Q: The target is a YbaB/EbfC DNA-binding family protein from Micromonosporaceae: MWSDEAALDAAARRLDDWEAGFADRAQRARSLAARMRKLTGTAQSPDRSITATVDSSGRLLDLRLDESTRQHSAAQTARQVLATTRAAHADLLRQVTDATRDTLGDDPAGQAVIDAYRPGPGGTGA

The starting nanobody, numbered sequentially, is: QVQLVESGGGLVQAGGSLRLSCAASGFTSGIAYMWWYRQAPGKEREWVAAINRDGSFIWYADSVKGRFTISRDNAKNTVYLQMNSLKPEDTAVYYCNVQEARGPGQFIDYWGQGTQVTVSA

Here is the predicted structure of the unmutated complex.
């Protein structure tokens, strides 16, 4: 699980120079955090036989395997499940990016939020 | 509206190379995933390769691994398929596909018109 909530909270706390607008920006950041907790990412394998959905913490929420997967080895299916799950995480990142830019624009706090959802080094791990 | 236009197909001898392009337009943000599929006469459409927006996810069908390379140019919103060491079995119409997620486990597909690749023995 990546540190989306901690990164958002840390970014919001670094906005210490905005005396007149501070409460408004803080409320927008908290509204963004609440919105992001409801997001899911979803993806399919290239042959459409596997569908993965992850929650806002990046945990696997749902996994569907069609009967066509029985035409593959277990090892191939396992590799496709992992790859499809990582693709679902990329879809989540896209949605987080869109929501963050809609709410915070190009403010440095927004980029910190987006960066917190990026996969760590070696994220494609196959 | 949304359009996908493939190009780069043609006739080539076995062992030769071709480079396919797929230009996407009408999408408001960057495209998350683009796929190449192919369909040979009398066969079902099969996937060939896929790439996500930043290139961190790249998939190849076993039949083309090591011979084909997918890449993308985000400035042009274009995906390429470099096909090397072509075999007669690679003869097919090649299609570009974009899949848009509409919710958990729900997708809409957009397809191009296809480009013919013919590999002579």
């Amino acid at each position: 699980m990546w540190s989306d909530e901690a990164a958002l909270d840390a970014a919001a706390r670094r906005l210490d120079d905005w005396e007149a607008g501070f409460a408004d920006r803080a409320q927008r950041a908290r509204s963004l955090a609440a919105r992001m907790r409801k997001l899911t990412g979803t993806a399919q394998s290239p042959d459409r036989s596997i569908t993965a959905t992850v929650d806002s913490s990046g945990r696997l929420l749902d996994l569907r395997l069609d009967e066509s997967t029985r035409q593959h080895s277990a090892a191939q299916t396992a590799r496709q499940v992992l790859a499809t799950t990582r693709a679902a995480h990329a879809d989540l990142l896209r949605q987080v990016t869109d929501a963050t830019r809609d709410t915070l624009g190009d403010d440095p706090a927004g980029q910190a939020v987006i960066d917190a959802y990026r996969p760590g080094p070696g994220g494609t791990g196959a | 509206q949304v359009q996908l236009v493939e190009s780069g197909g043609g006739l080539v001898q076995a062992g030769g190379s071709l480079r396919l392009s797929c230009a996407a337009s009408g999408f408001t943000s960057g495209i998350a995933y683009m796929w190449w599929y192919r369909q040979a006469p009398g066969k079902e459409r099969e996937w060939v390769a896929a790439i996500n927006r930043d290139g961190s996810f790249i998939w190849y069908a076993d039949s083309v691994k090591g011979r084909f390379t997918i890449s993308r140019d985000n400035a042009k919103n274009t995906v390429y398929l470099q096909m090397n060491s072509l075999k007669p079995e690679d003869t097919a119409v090649y299609y570009c596909n974009v899949q848009e997620a509409r919710g958990p486990g729900q997708f809409i597909d957009y397809w191009g018109q296809g480009t013919q690749v013919t590999v002579s023995a």

A: All structures and binding outcomes here are computed estimates, and none has been measured.

Q: Is this binder improved by Y in place of its CDR2 asparagine, N52->Y?

A: It appears so, in the predictions. N52 only grazes the target's helical A90, whereas tyrosine packs against it and hydrogen-bonds to its backbone. The extra reach probably outweighs a contact lost between binder W59 and target S45. This candidate becomes the parent.

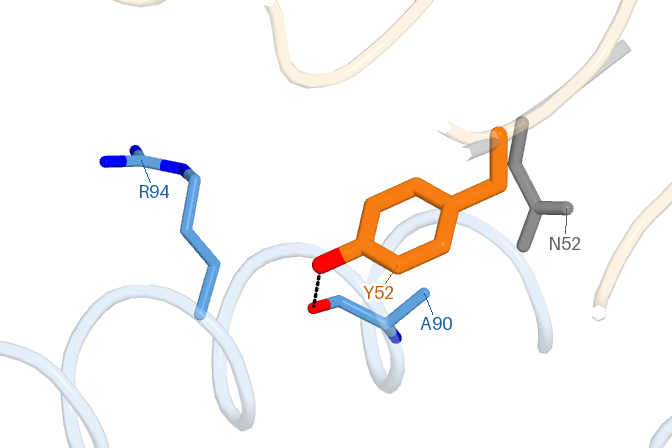
N52->Y near target A90 and R94, with the old side chain gray, the new one orange and target residues blue. Dashes in these pictures mark polar contacts in a single prediction; some don't hold up in repeat predictions, and the text doesn't count them.

Q: Do S56->Q, I58->M and D109->A strengthen the binder's hold?

A: No, predicted binding gets far weaker, with no reliable pose. CDR2's S56 and I58 make little or no contact, but CDR3's D109 forms a salt bridge with target R48. Losing that charge pair is a plausible cause, though the substitutions are not separated.

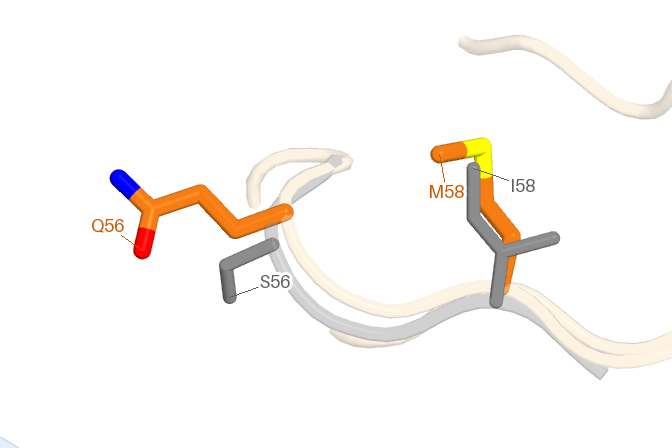
S56->Q and I58->M laid onto the parent's pose, with no target residue close enough to draw.

Q: Is the candidate with Y33->W, Y52->F and F107->L likely to gain or lose affinity?

A: Likely neither; predicted affinity holds. CDR1's W33 still packs on target A87, and F52 spreads across A90, D91 and R94, but both lose backbone hydrogen bonds. In CDR3, F107 covers the target's strand residues T42, A43, Q44 and T51; leucine keeps only T42 and Q44. Gains and losses may cancel, and the parent stays.

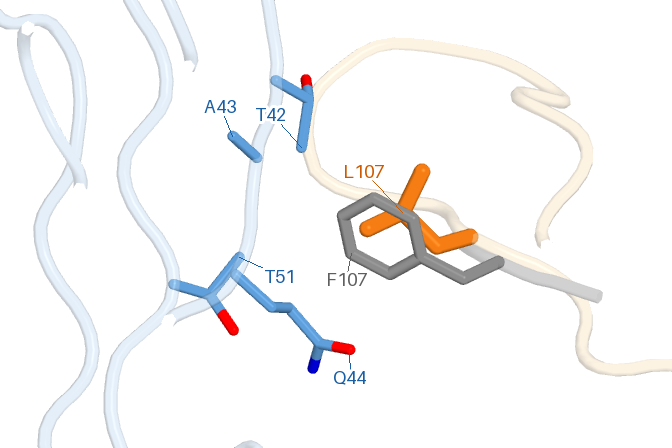
F107->L beside target T42, A43, Q44 and T51.

Q: Is G103->F likely to make the binder stickier?

A: No, it is predicted to be far less sticky, and no convincing complex forms. G103 merely brushes target T42, so contacts explain little. CDR3 may need glycine's flexibility here.

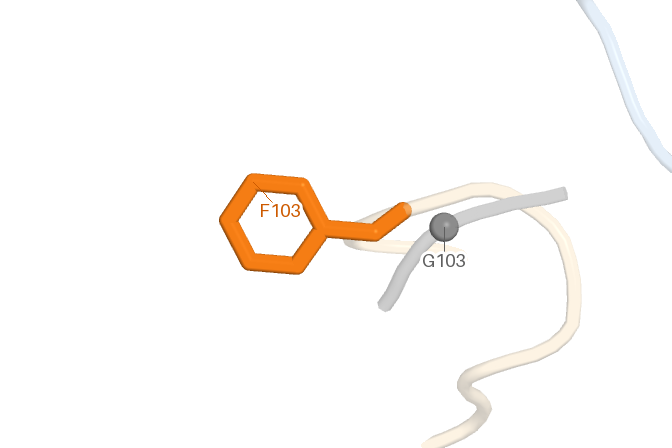
G103->F, with no target residue close enough to draw.

Q: After F107->Y, does the binder attach better?

A: No, it is expected to attach far less well, without a dependable pose. The only addition is a hydroxyl, which suggests that the ring's seat on the target's strands cannot accommodate extra length or polarity.

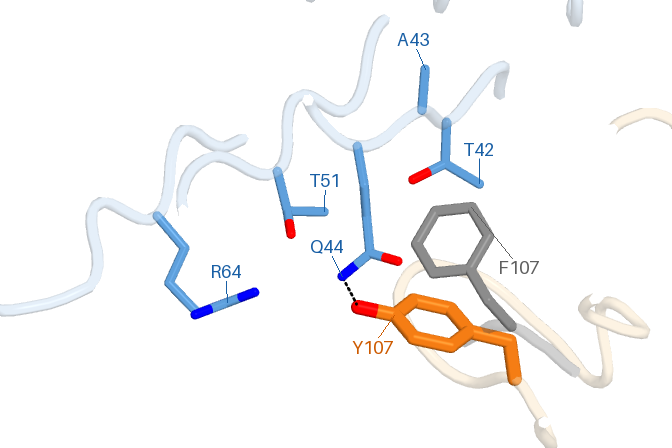
F107->Y with target T42, A43, Q44, T51 and R64.

Q: What's the binding verdict on Y33->N, Y52->L and F107->W?

A: Unfavorable: much weaker predicted binding, and no trustworthy pose. Two tyrosines that pack and hydrogen-bond at target A87 and A90 give way to shorter side chains, while the ring facing the strands grows. Any of these could be responsible.

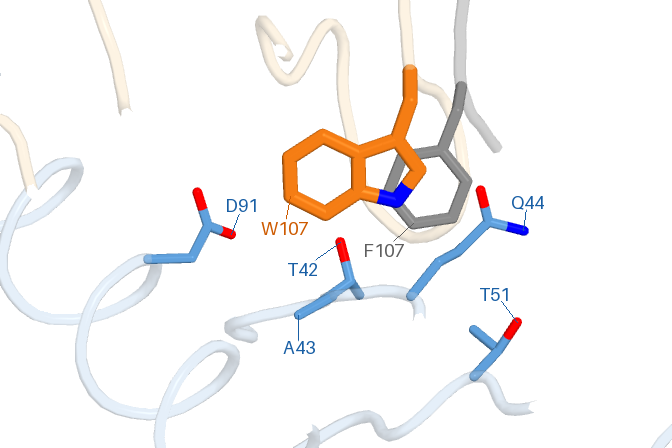
F107->W with target T42, A43, Q44, T51 and D91.

Q: Does N97->F improve the binder?

A: It appears not; predicted binding worsens sharply and the pose becomes uncertain. In the parent, this CDR3 asparagine lightly touches target R48. A bulky ring may crowd that arginine, which also pairs with binder D109.

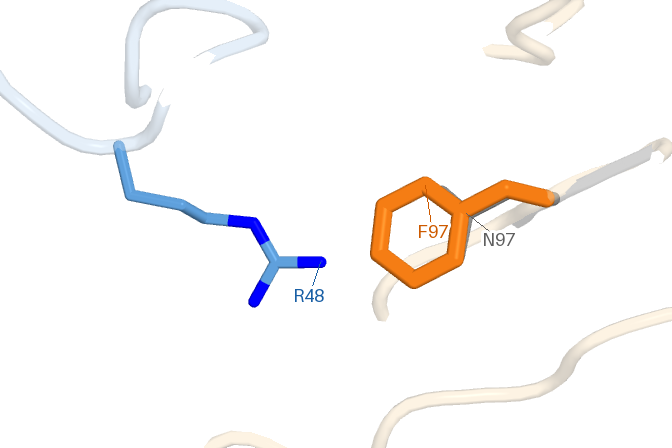
N97->F laid onto the parent's pose, near target R48.

Q: Do W35->L, W59->T and G105->Q tighten the binder's grip?

A: No, computed binding is far weaker, with no settled pose. Both tryptophans, in CDR1 and CDR2, pack against the target's loop proline P46, and G105's backbone hydrogen-bonds to target T42. Shrinking the rings while adding bulk at the glycine may disturb both sites.

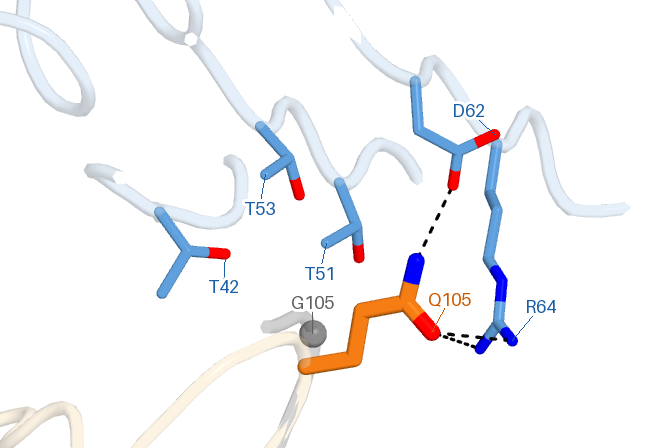
G105->Q with target T42, T51, T53, D62 and R64.

Q: Would F107->S gain or lose affinity?

A: It is predicted to lose a great deal, leaving no credible pose. Serine is probably too small and polar to replace the ring's packing. Given the tyrosine and leucine candidates, this position seems to need a nonpolar side chain of moderate size.

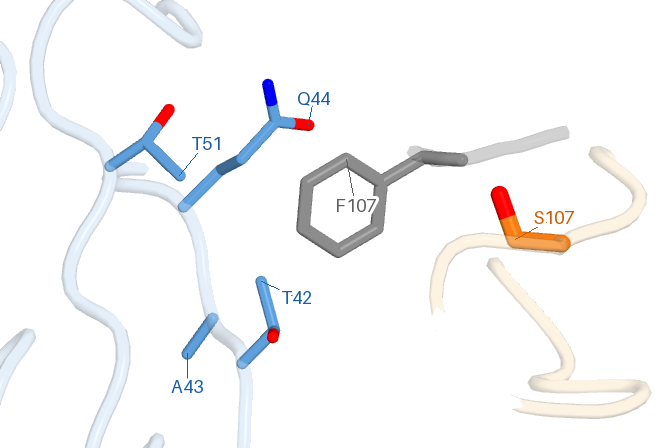
F107->S beside target T42, A43, Q44 and T51.

Q: Are R53->Y, F107->I and D109->Q likely to make it stickier?

A: No, likely less sticky in the model. CDR2's position 53 loses its faint touch on target R94, and I107 misses T51. Q109 trades the R48 salt bridge for packing and hydrogen bonds to Q44 and the S45 backbone. The pose shifts, pulling binder W35 and W59 off P46 and breaking Q99's bond to Q44, which the new contacts apparently cannot repay.

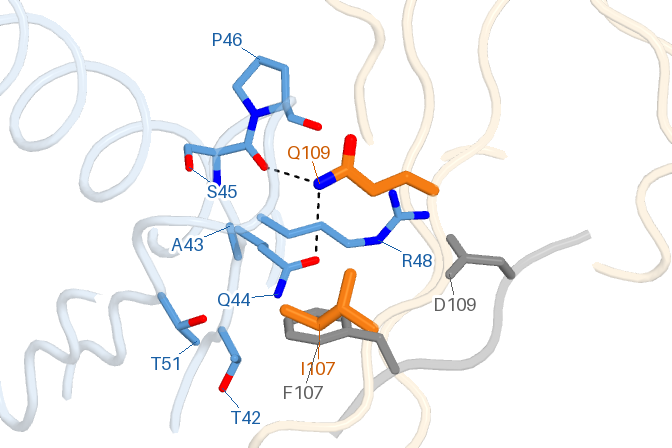
F107->I and D109->Q with target T42, A43, Q44, S45, P46, R48 and T51.

Q: Does the binder attach better with R53->M and P104->S?

A: No, predicted attachment is far poorer, and no clear pose emerges. R53 only skims target R94, and P104 skims T40, T42 and T53, so contacts hardly explain it. Proline's rigidity might help shape CDR3.

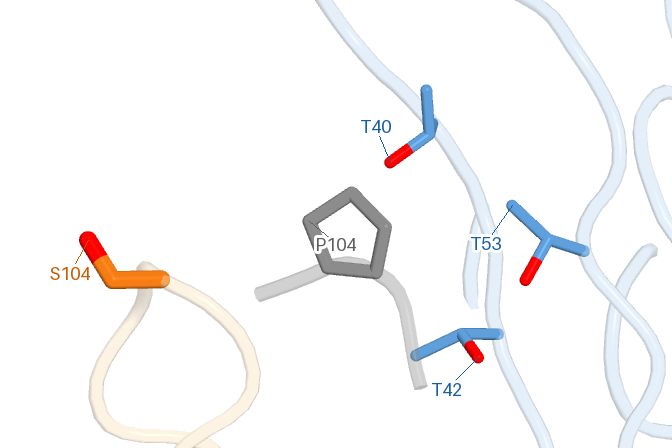
P104->S laid onto the parent's pose, near target T40, T42 and T53.

Q: What's the verdict on W59->E?

A: Indifferent: no real change in predicted binding. Tryptophan packs on target P46 and A83, while glutamate just grazes A83. That packing seems dispensable, perhaps because binder W35 and W47 also cover P46. The parent keeps W59.

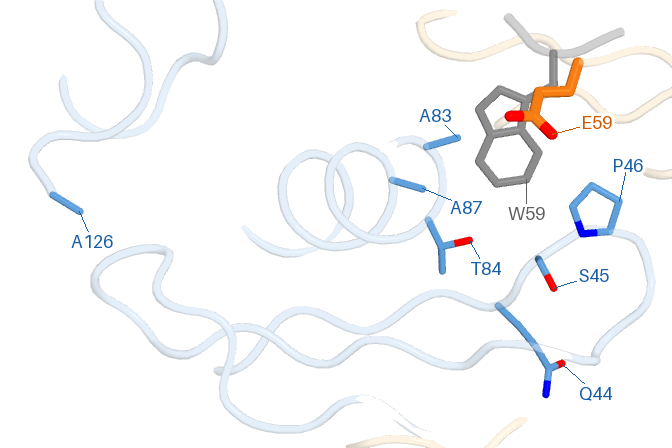
W59->E with target Q44, S45, P46, A83, T84, A87 and A126.

Q: Is the binder improved by I31->S, R53->V and F57->V?

A: It appears so, computationally. CDR1's position 31 gains a light touch on target R94, and V53 keeps one while removing a positive charge near that arginine. CDR2's V57 still packs on R86 and A87 but gives up A83. Less bulk and repulsion may ease the fit against the helix, though no single substitution can be credited. This is the new parent.

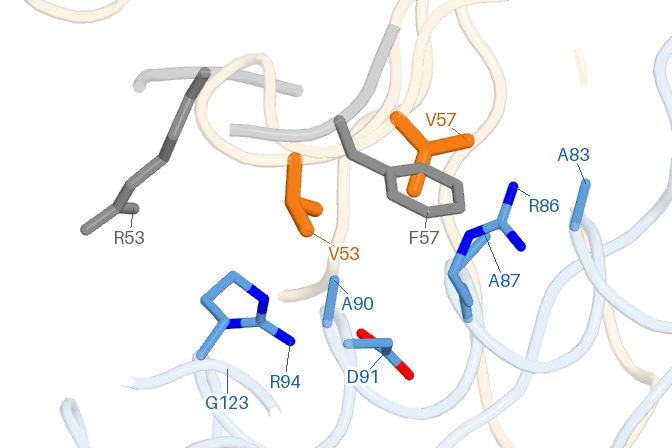
F57->V and R53->V with target A83, R86, A87, A90, D91, R94 and G123.

Q: Does G30->S strengthen the hold?

A: No, predicted binding stays roughly where it was. CDR1's glycine grazes target R94, and serine hydrogen-bonds to it, but such a bond may merely replace one with water. The parent keeps G30.

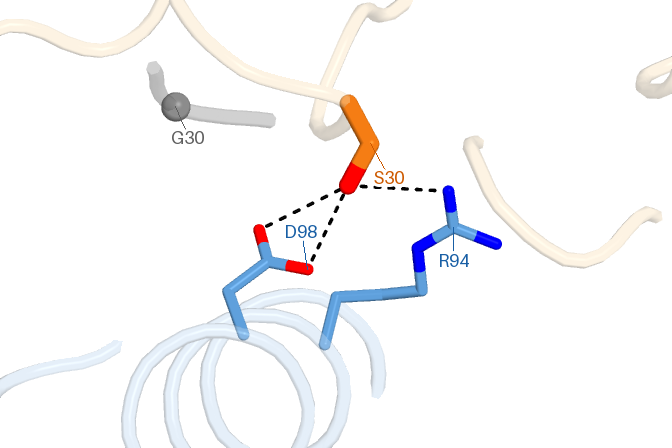
G30->S near target R94 and D98, with the old binder laid onto the new pose.

Q: Do W35->E and A50->H gain or lose affinity?

A: They are expected to lose a lot. E35 still touches target P46 and adds a salt bridge with R48, but loses tryptophan's hydrogen bond to the P46 backbone. CDR2's H50 newly presses on P46. The pose shifts, parting binder W47 from target D47 and V57 from A87. The proline probably prefers a broad ring to this polar pair.

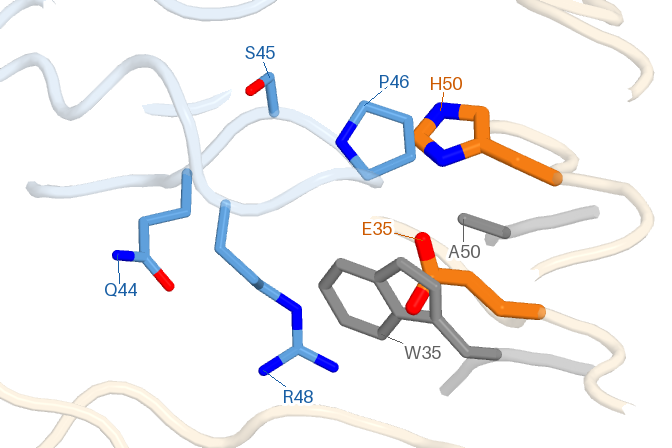
W35->E and A50->H with target Q44, S45, P46 and R48.

Q: Are A32->Y and A101->I likely to make the binder stickier?

A: Yes, the prediction is stickier. In CDR3, isoleucine packs on target T42, which alanine scarcely reaches, while CDR1's position 32 makes no steady contact either way. Binder D54 also settles against target R94, although some contacts with P46, D47 and R48 lapse. Better nonpolar coverage of the strand may help, but neither substitution is tested alone. Both are kept.

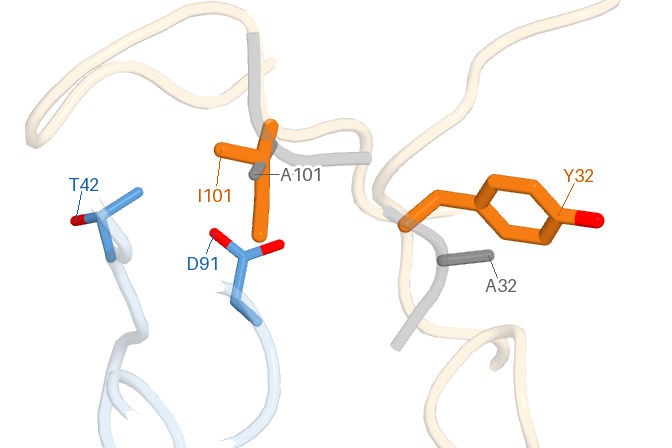
A101->I and A32->Y with target T42 and D91.

Q: Which design comes out best overall?

A: That candidate, carrying I31->S, A32->Y, N52->Y, R53->V, F57->V and A101->I. It is predicted to bind far better than the starting nanobody, with moderate confidence in its interface.

Its sequence is: QVQLVESGGGLVQAGGSLRLSCAASGFTSGSYYMWWYRQAPGKEREWVAAIYVDGSVIWYADSVKGRFTISRDNAKNTVYLQMNSLKPEDTAVYYCNVQEIRGPGQFIDYWGQGTQVTVSA

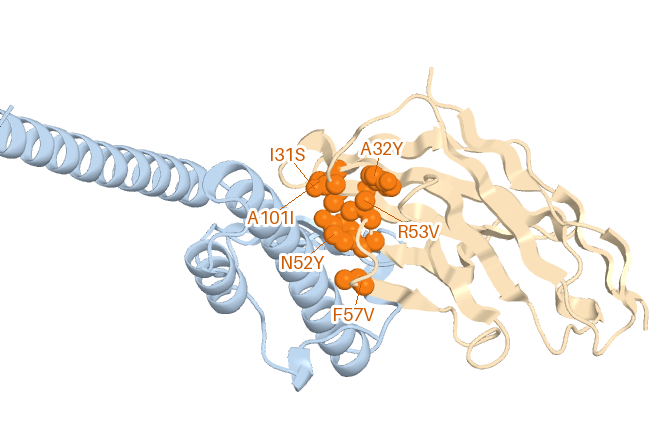
The final complex, with the target pale blue, the binder pale orange and side chains differing from the start as orange spheres.

Q: What does this target want from a binder?

A: On the target's strands, the predictions favor nonpolar packing from F107 and I101, with hydrogen bonds from G105's backbone to T42 and from Q99 to Q44. At its loop, they favor W35 and W47 against P46, while Y37 and an acidic D109 hold R48. Along its helix, they favor a reaching aromatic at 52, with Y52 and a small polar S31 hydrogen-bonding to D91 and R94, and a compact V57 suffices on A87.

They disfavor serine or tyrosine at 107 and a bulky ring at 97 or 103. Replacing W35, P104, G105 or D109 also looks risky, though the evidence comes only from combined substitutions. An extra hydrogen bond or salt bridge is no guarantee of a predicted gain, especially when the pose moves.